Interviewer: The target is phosphoglycerate mutase from Clostridium, or possibly one domain of it.

Target sequence: MNVGLIRHFKVDYRKSFFMTSKEFKNWEENYNISGVIRKDVELMGINWDKCYSSTLIRAITTAQHVYNDDIIQNDLIRETIIDPIFKSNLKLPYWFWAISGRIAWYFNHKSQQENKIITKEKAEKFVDLLLNEARKEGTENILIFTHGFFMYSLQKELKKRSFTGKLIYSPKNGILYLYKK

Starting antibody Fv, numbered sequentially along each chain: VH: EVQLQESGPSLVKPSQTLSLTCSVTGDSVTSNYWSWIRKFPGNKLEYMGYIKSNGRTRYHPSLKSRISITRDTSKNQHYLQLSSVTTEDTATYYCANIQLDYWGEGTLVTVSA VL: DIVLTQSPATLSVTPGDSVSLSCRASQSIYDLVHWYQQKSHESPRLLIKYASELMSGIPSRFSGSGSGTDFTLSINSVETEDFGMYFCQQHLKPLRTFGGGTKLEIK

Predicted structure:
């Protein structure tokens, strides 16, 4: 059984280097509605029987450029939500808000509406759904379009379910990462 | 370079089955999805359906009861069959890849008594 | 089904004119539209993919723009070889659909 993970194409959006907490949240909203920069995707010559995509437009659009059949959208594989760690009118670097938000996520801090526990549950539920549907239909090769941060949780869950493949911390956009069982 | 060529009879009688062959060179029929499209005399294009690299098919709903797309991997060909034809099936028939960037030359099929 | 409406149906021009052909989708199709040229006795030729990506070997006088529901094919300084039919095609749904076409003809 082959599961292929693809991070959506790069988003066509320029961000400010310095932001308030409100601007950081607004940046995320604009990012979520922006278009993607297409590139050719290598699919390893595998006949992909089924395709799942995050419901975020950047993943849907990526999947539509790559996969030529029906795409099943699912909210469980959306990018892990990030919130500013505090409200402030101070203009701080974008990376400050991003890094501190992910640290807060790791420690299940109250600033984050989605914490590490919730993200793990999303990955578990999605892989359960995926394996159950594959068993019912006899599908062997499944392609999944998702996001850079969330993909790590999917990789961990797949390996926990006896899939072989590398854990990739910073996946490249539009690159196929293969997991075999 | 992918090249596609349609072949088959240019005249078919009503109620018979229209049968066309698409010969593929420069690519394998099993390494891509392959489409059939037709153009009616009024310059209307209709996407008829496709065959996937695994041999499964998907058809336009209006044709589903009459259409069959198959392949022969040893000949590197795929085929269109359209049963129970009427004069309204008179069209130029094209085969193409799924991306629709490589098209055959097309073959005019006239359905007439 | 996604309906593509092309306008005008016929466009009569003199070589050297610049023209714009319209394609409107019944729902948002993002950038998932392709443009084809079909000359008499030829098969369709892909000019532009994904709304704005010019295919290799297509003259730079051709360009595409738009997103969502409204798309435009532009020809800057029409040449005699450009006369023929032009079709837009949606690439969102696996069962593709085409617009009704615009005939570009000599005035």
């Amino acid at each position: 059984m082959n599961v292929g993970l693809i991070r959506h194409f790069k988003v066509d959006y320029r961000k400010s280097f310095f932001m308030t907490s409100k601007e950081f949240k607004n940046w995320e909203e604009n990012y979520n509605i922006s278009g993607v920069i297409r590139k050719d995707v290598e699919l390893m010559g595998i006949n992909w029987d089924k395709c799942y995509s995050s419901t975020l437009i950047r993943a849907i659009t990526t999947a539509q450029h790559v996969y030529n059949d029906d795409i099943i959208q699912n909210d469980l594989i959306r990018e892990t939500i990030i919130d500013p760690i505090f409200k402030s009118n101070l203009k701080l670097p974008y990376w400050f808000w991003a890094i501190s938000g992910r640290i807060a996520w790791y420690f299940n801090h109250k600033s984050q509406q989605e914490n590490k526990i919730i993200t793990k549950e999303k990955a578990e539920k999605f892989v359960d759904l995926l394996l159950n549907e594959a068993r019912k239909e006899g599908t062997e090769n499944i392609l999944i379009f998702t996001h850079g941060f969330f993909m790590y949780s999917l990789q961990k869950e797949l390996k926990k379910r006896s899939f072989t493949g590398k854990l990739i911390y910073s996946p490249k956009n539009g690159i196929l990462y293969l997991y075999k069982k | 370079e992918v090249q596609l060529q349609e072949s088959g009879p240019s005249l078919v009688k009503p109620s018979q089955t229209l049968s066309l062959t698409c010969s593929v060179t420069g690519d394998s029929v099993t390494s891509n999805y392959w489409s059939w499209i037709r153009k009616f005399p009024g310059n209307k294009l209709e996407y008829m359906g496709y065959i996937k690299s695994n041999g499964r098919t998907r058809y336009h709903p209006s044709l589903k009861s009459r259409i069959s797309i198959t392949r022969d991997t040893s000949k590197n060909q795929h085929y269109l069959q359209l049963s129970s034809v009427t004069t309204e099936d008179t069209a130029t028939y094209y085969c193409a890849n799924i991306q629709l960037d490589y098209w055959g030359e097309g073959t005019l099929v006239t359905v007439s008594a | 089904d996604i309906v593509l409406t092309q306008s005008p149906a016929t466009l009569s021009v003199t070589p050297g004119d610049s023209v714009s052909l319209s394609c409107r989708a019944s729902q948002s199709i993002y950038d998932l539209v392709h443009w084809y040229q079909q000359k008499s006795h030829e098969s369709p030729r892909l000019l532009i993919k994904y709304a704005s990506e010019l295919m290799s070997g297509i003259p730079s006088r051709f360009s595409g723009s738009g997103s969502g529901t409204d798309f435009t094919l532009s020809i800057n300084s029409v040449e005699t070889e450009d006369f023929g039919m032009y079709f837009c095609q949606q690439h969102l749904k696996p069962l593709r659909t085409f617009g009704g076409g615009t005939k570009l003809e000599i005035k």

Designer: Every structure and binding effect discussed here is inferred by computation, not observed.

Interviewer: Suppose someone swaps in heavy Q99N and light L92F/P94D. Heavy Q99 grazes target N68, while light L92 and P94 rest against target Q64 and D69. Would that be an upgrade for binding?

Designer: No, a large predicted downgrade, with no reliable bound structure. An aspartate beside target D69 may repel it, though any of the three substitutions could contribute. The starting design remains our reference, the best so far.

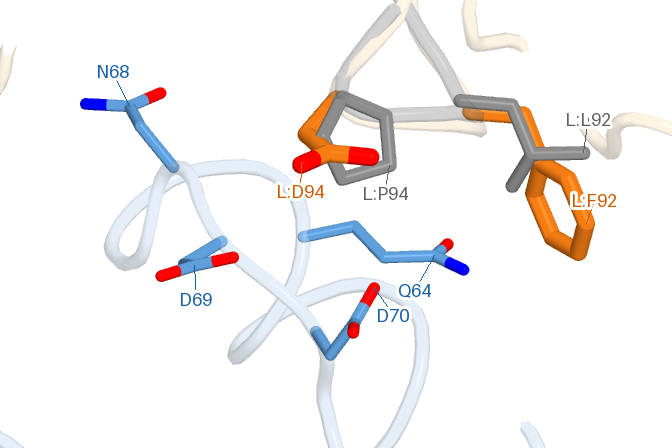
Light P94D and L92F near target Q64, N68, D69 and D70, with old side chains gray, new ones orange and target residues blue. In every panel, a dashed line is a polar contact in that particular model; some don't hold up in repeat predictions, and the text doesn't count them.

Interviewer: Heavy Y33 in CDR-H1 skims target W48, Y67, N68 and D69, and heavy Y50 in CDR-H2 hydrogen-bonds to that D69. Any binding benefit from heavy Y33R/Y50R?

Designer: None. It's a major predicted liability, and the model cannot place the antibody with confidence. Positive charge might seem to suit an aspartate, but flexible arginines probably cannot replace the shape of two aromatic rings.

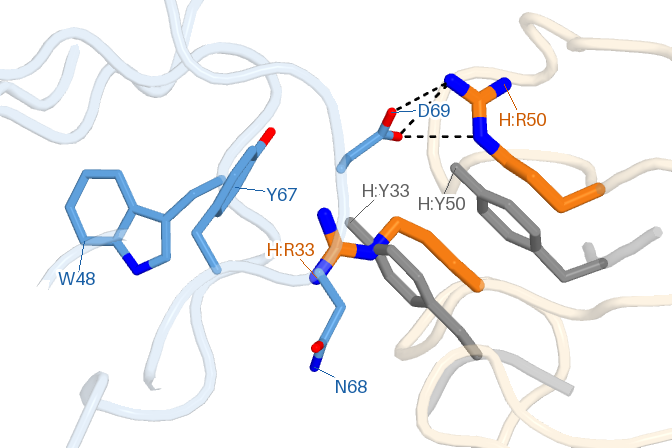
Heavy Y33R/Y50R beside target W48, Y67, N68 and D69.

Interviewer: Light Y50 in CDR-L2 lies against target R38 and H65, and light P94 in CDR-L3 against target D69. Does light Y50E/P94K weaken binding?

Designer: Yes, severely in the prediction, and no dependable pose emerges. Each new charge is opposite to a nearby target charge, but that may not repay the loss of a broad ring and a loop-stiffening proline.

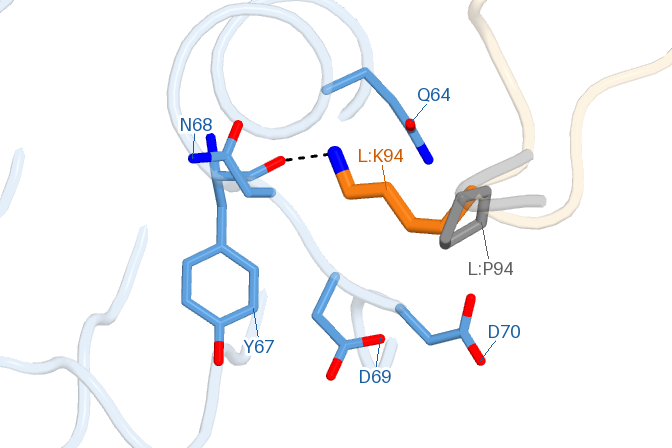
Light P94K near target Q64, Y67, N68, D69 and D70.

Interviewer: Heavy R58 in CDR-H2 forms salt bridges with target D69 and D70, and light Y30 in CDR-L1 leans on target I57. How does heavy R58K with light Y30F alter recognition of the target?

Designer: Predicted recognition improves, and this variant becomes the reference. The lysine bridges only to target D70, while the phenylalanine still meets target I57, so the hydroxyl seems dispensable there. The contacts don't explain the gain or show which substitution supplies it.

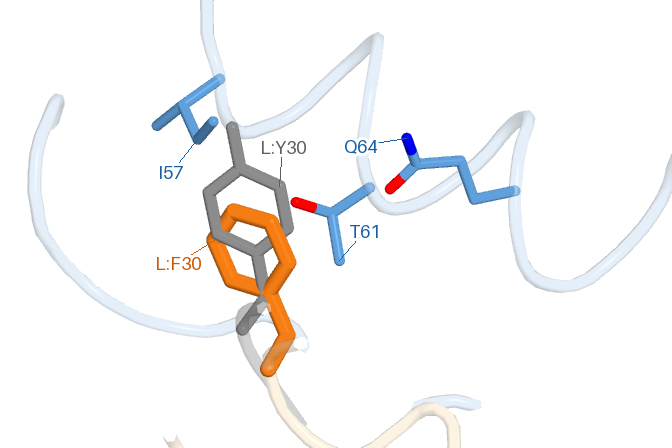
Light Y30F with target I57, T61 and Q64.

Interviewer: Heavy K58 now pairs with target D70, and heavy Q99 in CDR-H3 brushes target N68. Would heavy K58H/Q99S be expected to raise or lower binding?

Designer: Lower it, most likely by a lot, and the pose becomes uncertain. Histidine is shorter than lysine and mostly neutral, so it probably cannot sustain the salt bridge. The serine may also cost something.

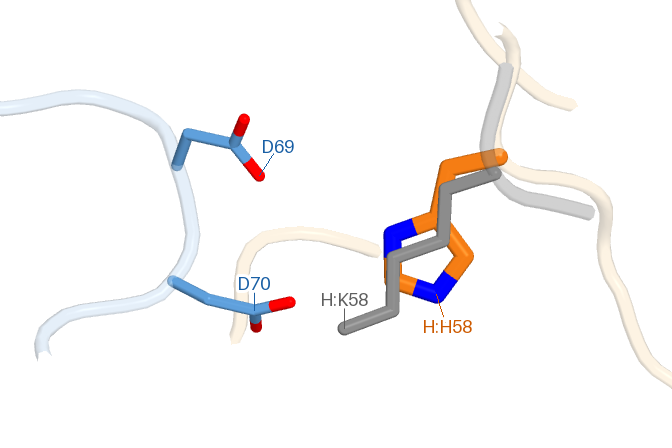
Heavy K58H beside target D69 and D70.

Interviewer: If the reference acquires heavy Q99K and light F30S, changing the residues that brush target N68 and cover target I57, which direction would binding move?

Designer: Upward, the prediction says, so both carry forward. The lysine still only grazes target N68, and the serine has no lasting contact. Added positive charge might suit the acidic loop nearby, but the contacts offer no clear explanation.

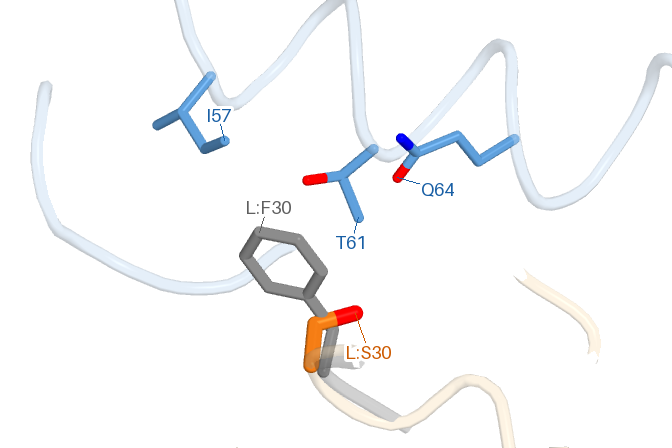
Light F30S with target I57, T61 and Q64.

Interviewer: Suppose we swap in heavy T57A and light H91N. The threonine has no stable contact, and the histidine, in CDR-L3, lightly meets target Q64 and N68. An upgrade?

Designer: No, a steep predicted downgrade. The alanine makes no steady contact either, and the asparagine grazes only target Q64. Elsewhere, light R96 loses its hydrogen bond to target N68, and heavy S53 its packing against target N47. The harm may be indirect, through altered support for the loops.

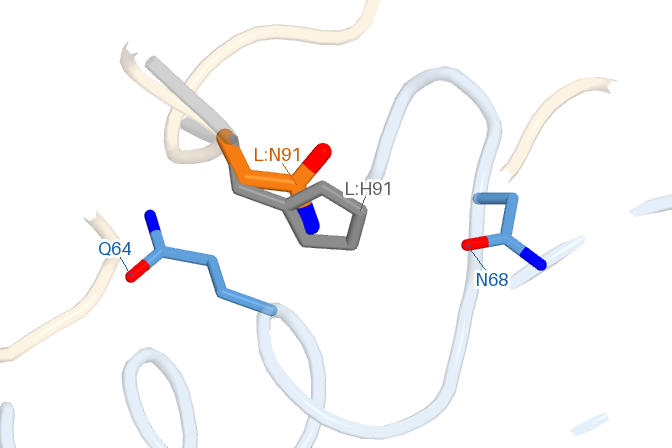
Light H91N near target Q64 and N68.

Interviewer: In CDR-H2, heavy S53 sits against target N47, and heavy R56 hydrogen-bonds to the backbone of target E137. Any benefit from heavy S53T/R56K?

Designer: None, it's computed to be a serious liability. The threonine stays against target N47, but the lysine holds no steady contact, perhaps because it lacks arginine's spread of hydrogen-bond donors. Heavy Y33 and light R96 also lose hydrogen bonds, to the target's W48 backbone and N68 respectively, and light L92 loses its packing with target Q64.

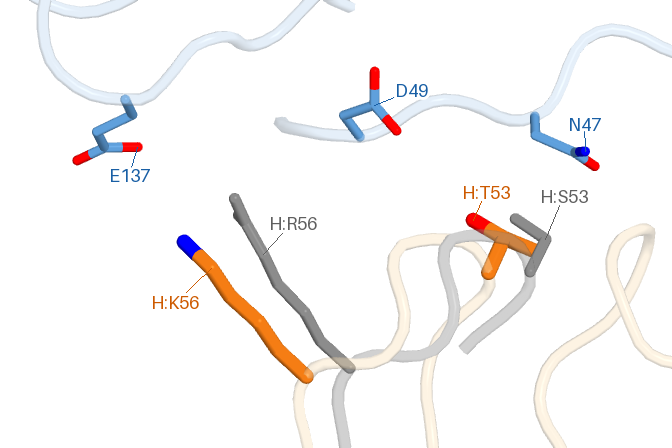
Heavy S53T/R56K with target N47, D49 and E137.

Interviewer: Does heavy S53G with light L92F weaken binding? The old residues pack against target N47 and Q64, respectively.

Designer: No, predicted binding looks about the same, and the reference stays. The glycine only skims target N47, the phenylalanine keeps the contact with target Q64, and heavy Y33 gains packing against target N68. Small effects may cancel. This tolerance hints that light L92F is not the main problem in the first variant.

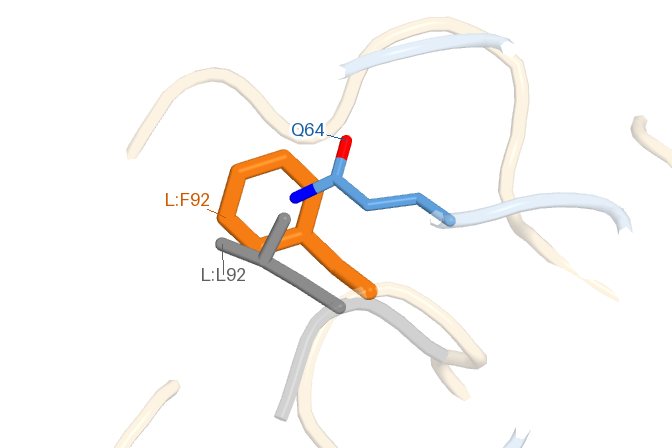
Light L92F beside target Q64.

Interviewer: Light P94 lies against target D69 and D70, and light R96 hydrogen-bonds to target N68. How does light P94A/R96S alter recognition?

Designer: It worsens sharply in the model. The alanine retains the packing and adds a backbone hydrogen bond to target D70, but the serine has no steady contact. Heavy T30, Y33 and S53 also lose interactions around target N47 and W48. Removing a long donor and a rigid proline together may unsettle the whole fit.

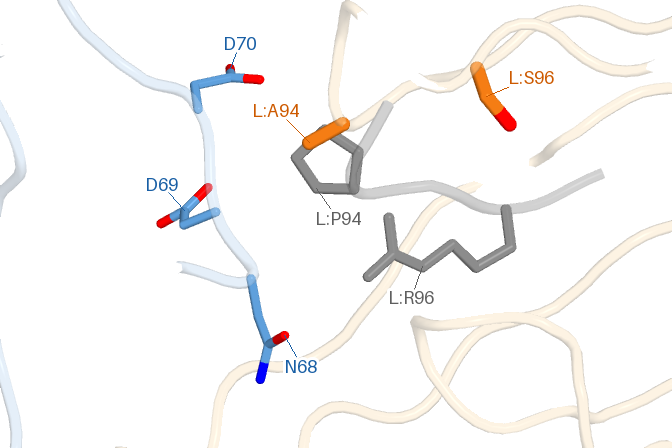
Light P94A/R96S near target N68, D69 and D70.

Interviewer: Would heavy N32D with light S30Y/H91N raise or lower binding? Heavy N32 grazes target N47, light S30 has no firm contact, and light H91 skims target Q64 and N68.

Designer: Lower it, by the prediction. The tyrosine packs against target I57, while the aspartate and asparagine only brush target N47 and N68, respectively. Light R96 switches its hydrogen bond to the backbone of target N68. The new negative charge may be unwelcome near target D49, but that is a guess.

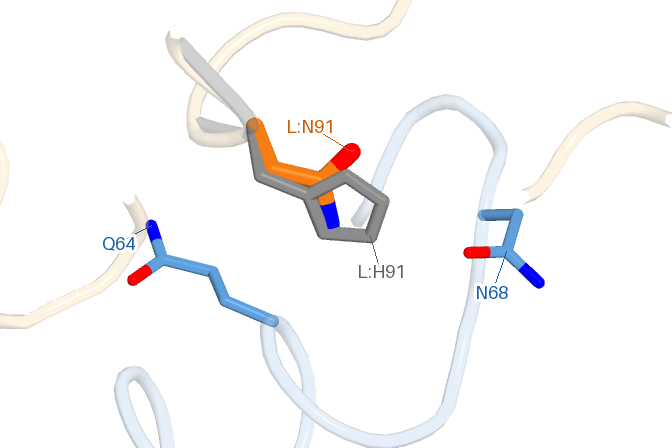
Light H91N with target Q64 and N68.

Interviewer: Heavy S31 grazes target N47, heavy S53 packs against it, and light E53 forms a salt bridge with target R38. With heavy S31H/S53H and light E53Y, which way would binding move?

Designer: Downward, most likely. Heavy H31 still only grazes target N47, while heavy H53 keeps its packing and adds a hydrogen bond to target D49. Light Y53 rests against target R38, and light K49 no longer sits close to that like charge. Losing the salt bridge may outweigh these gains.

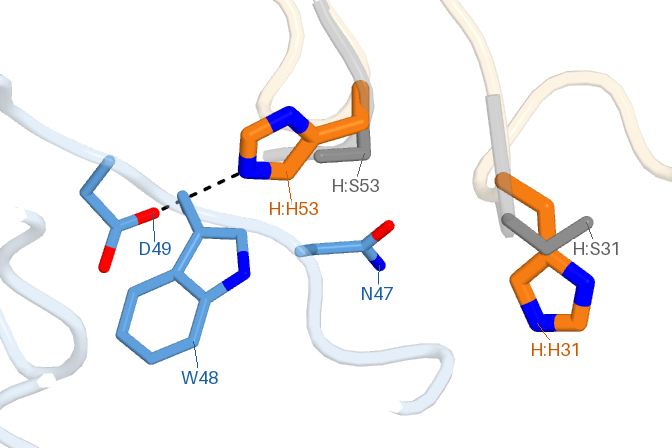
Heavy S31H/S53H near target N47, W48 and D49.

Interviewer: Suppose we combine heavy S53T with light S30Y/H91N. The heavy serine sits against target N47, the light serine is free of steady contacts, and the histidine brushes target Q64 and N68. Would that be an upgrade?

Designer: Yes, a large predicted upgrade, and it becomes the reference. The pose shifts. Heavy T53 hydrogen-bonds to target N47, light Y30 covers target I57 and I60, and light N91 grazes target Q64. Heavy K99 now hydrogen-bonds to target N68 and the backbone of target H65. Heavy Y33 packs against target N68, giving up target D69 and W48, and heavy T30 loses its bond to target N47.

All three substitutions appear in earlier losing variants, so their value seems to depend on their company. The previous variant with light S30Y/H91N differs only in having heavy N32D instead of heavy S53T.

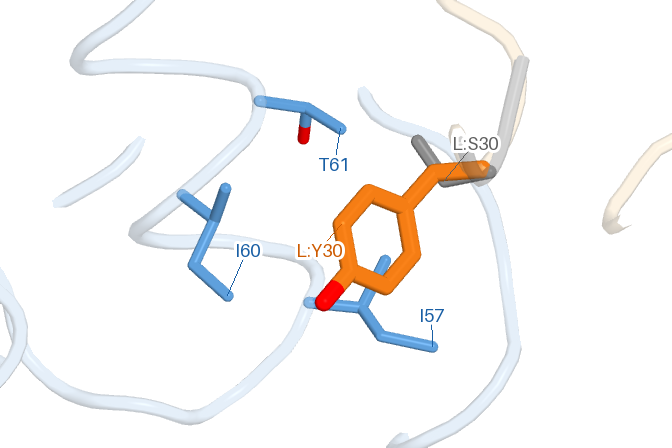
Light S30Y with target I57, I60 and T61, the old binder laid onto the new pose.

Interviewer: Heavy I98 in CDR-H3 presses against target N68, and light L92 now just brushes target I60. Any benefit from heavy I98H with light L92P?

Designer: None, it's a large predicted liability. The histidine keeps the packing and hydrogen-bonds to the backbone of target N68, and the proline's backbone bonds to target Q64. Those contacts don't explain the drop. Burying a polar ring or straining CDR-L3 could be responsible.

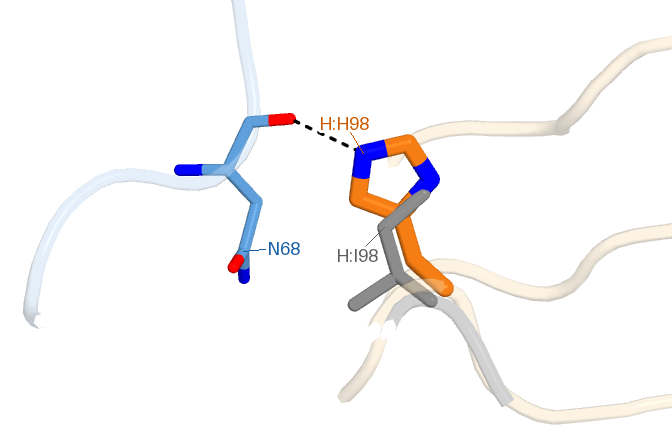
Heavy I98H beside target N68.

Interviewer: Heavy K52 in CDR-H2 packs against target D69 and forms a salt bridge with it, and light Y30 spans target I57 and I60. Does heavy K52R with light Y30V weaken binding?

Designer: Yes, it's predicted to. The arginine preserves both interactions, and heavy Y33 regains packing against target D69. The valine meets target I57 and T61 but misses I60. A ring's reach may matter in this pose, although the bulkier arginine could also be responsible.

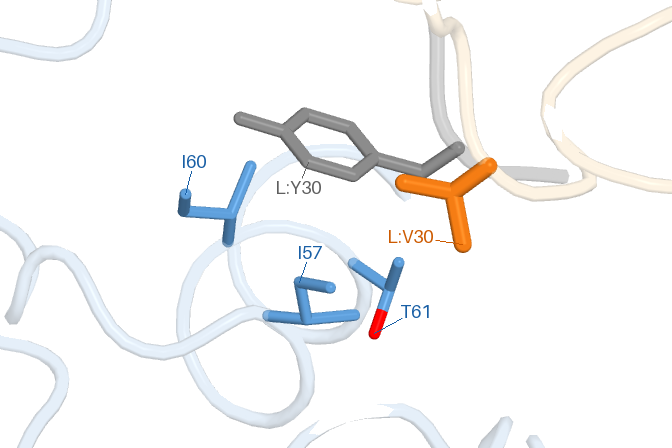
Light Y30V with target I57, I60 and T61.

Interviewer: How does heavy Y33R/K52S alter recognition? The tyrosine lies against target N68, and the lysine pairs with target D69.

Designer: Predicted recognition worsens greatly, with no trustworthy pose. Serine cannot form the salt bridge, and the neighbouring arginine apparently doesn't compensate. Both variants containing heavy Y33R fare badly, though neither isolates it.

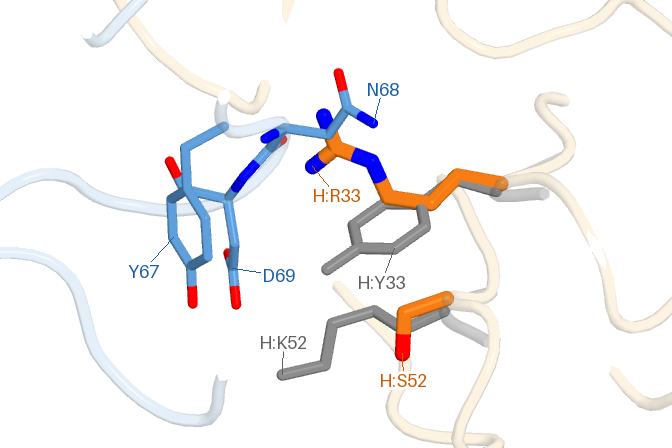
Heavy Y33R/K52S near target Y67, N68 and D69, the variant laid onto the earlier design's pose.

Interviewer: Light Y50 packs against target R38 and H65 and hydrogen-bonds to the latter, while light P94 rests on target D69 and D70. Would light Y50S/P94Y raise or lower binding?

Designer: Lower it substantially, most likely, and again the model finds no convincing complex. Serine is probably too short to do the tyrosine's work, and a large ring in place of proline may crowd the acidic loop.

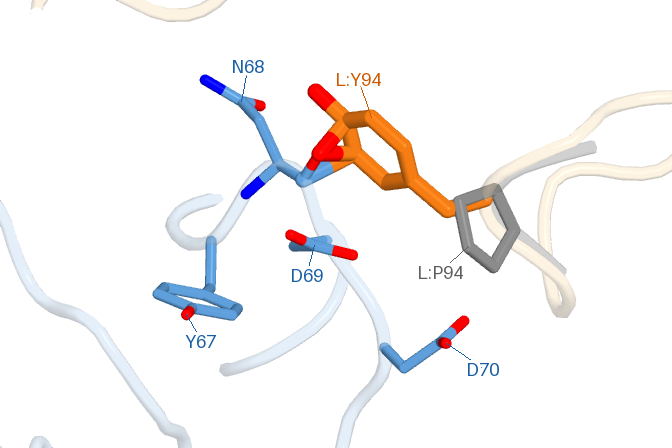
Light P94Y near target Y67, N68, D69 and D70.

Interviewer: Which design is best overall?

Designer: The current reference, carrying heavy S53T/R58K/Q99K and light H91N, with light Y30 restored. It has a confidently modelled interface and is predicted to bind far better than the start.

Final sequence: VH: EVQLQESGPSLVKPSQTLSLTCSVTGDSVTSNYWSWIRKFPGNKLEYMGYIKTNGRTKYHPSLKSRISITRDTSKNQHYLQLSSVTTEDTATYYCANIKLDYWGEGTLVTVSA VL: DIVLTQSPATLSVTPGDSVSLSCRASQSIYDLVHWYQQKSHESPRLLIKYASELMSGIPSRFSGSGSGTDFTLSINSVETEDFGMYFCQQNLKPLRTFGGGTKLEIK

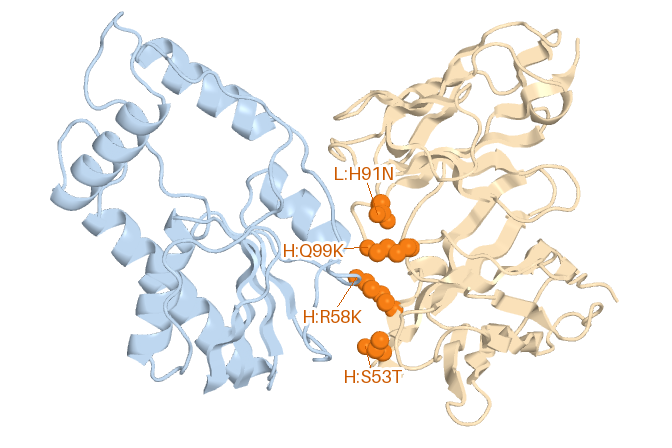
The whole final complex, target pale blue and binder pale orange, with side chains that differ from the start as orange spheres.

Interviewer: What does this target want from a binder?

Designer: At the target's N68, D69 and D70 loop, the predictions favor positive charge alongside close packing. Heavy K52 and K58 supply salt bridges, heavy Y50 and K99 hydrogen bonds, and heavy Y33, heavy I98 and light P94 the packing. Target N47 suits a small hydroxyl side chain, heavy T53.

Along the target's helix, they favor aromatic and nonpolar surfaces: light Y30 at I57 and I60, light L32 at T61 and Q64, and light Y50 at H65. Target R38 suits a nearby acid, light D31 in the final model.

They disfavor variants that replace either chain's Y50, heavy Y33 or light P94, or remove the positive charge at heavy 52 or 58. Because substitutions come in groups, these warnings apply to combinations. Avoid trading shape for charge, or assuming that an extra hydrogen bond improves predicted binding.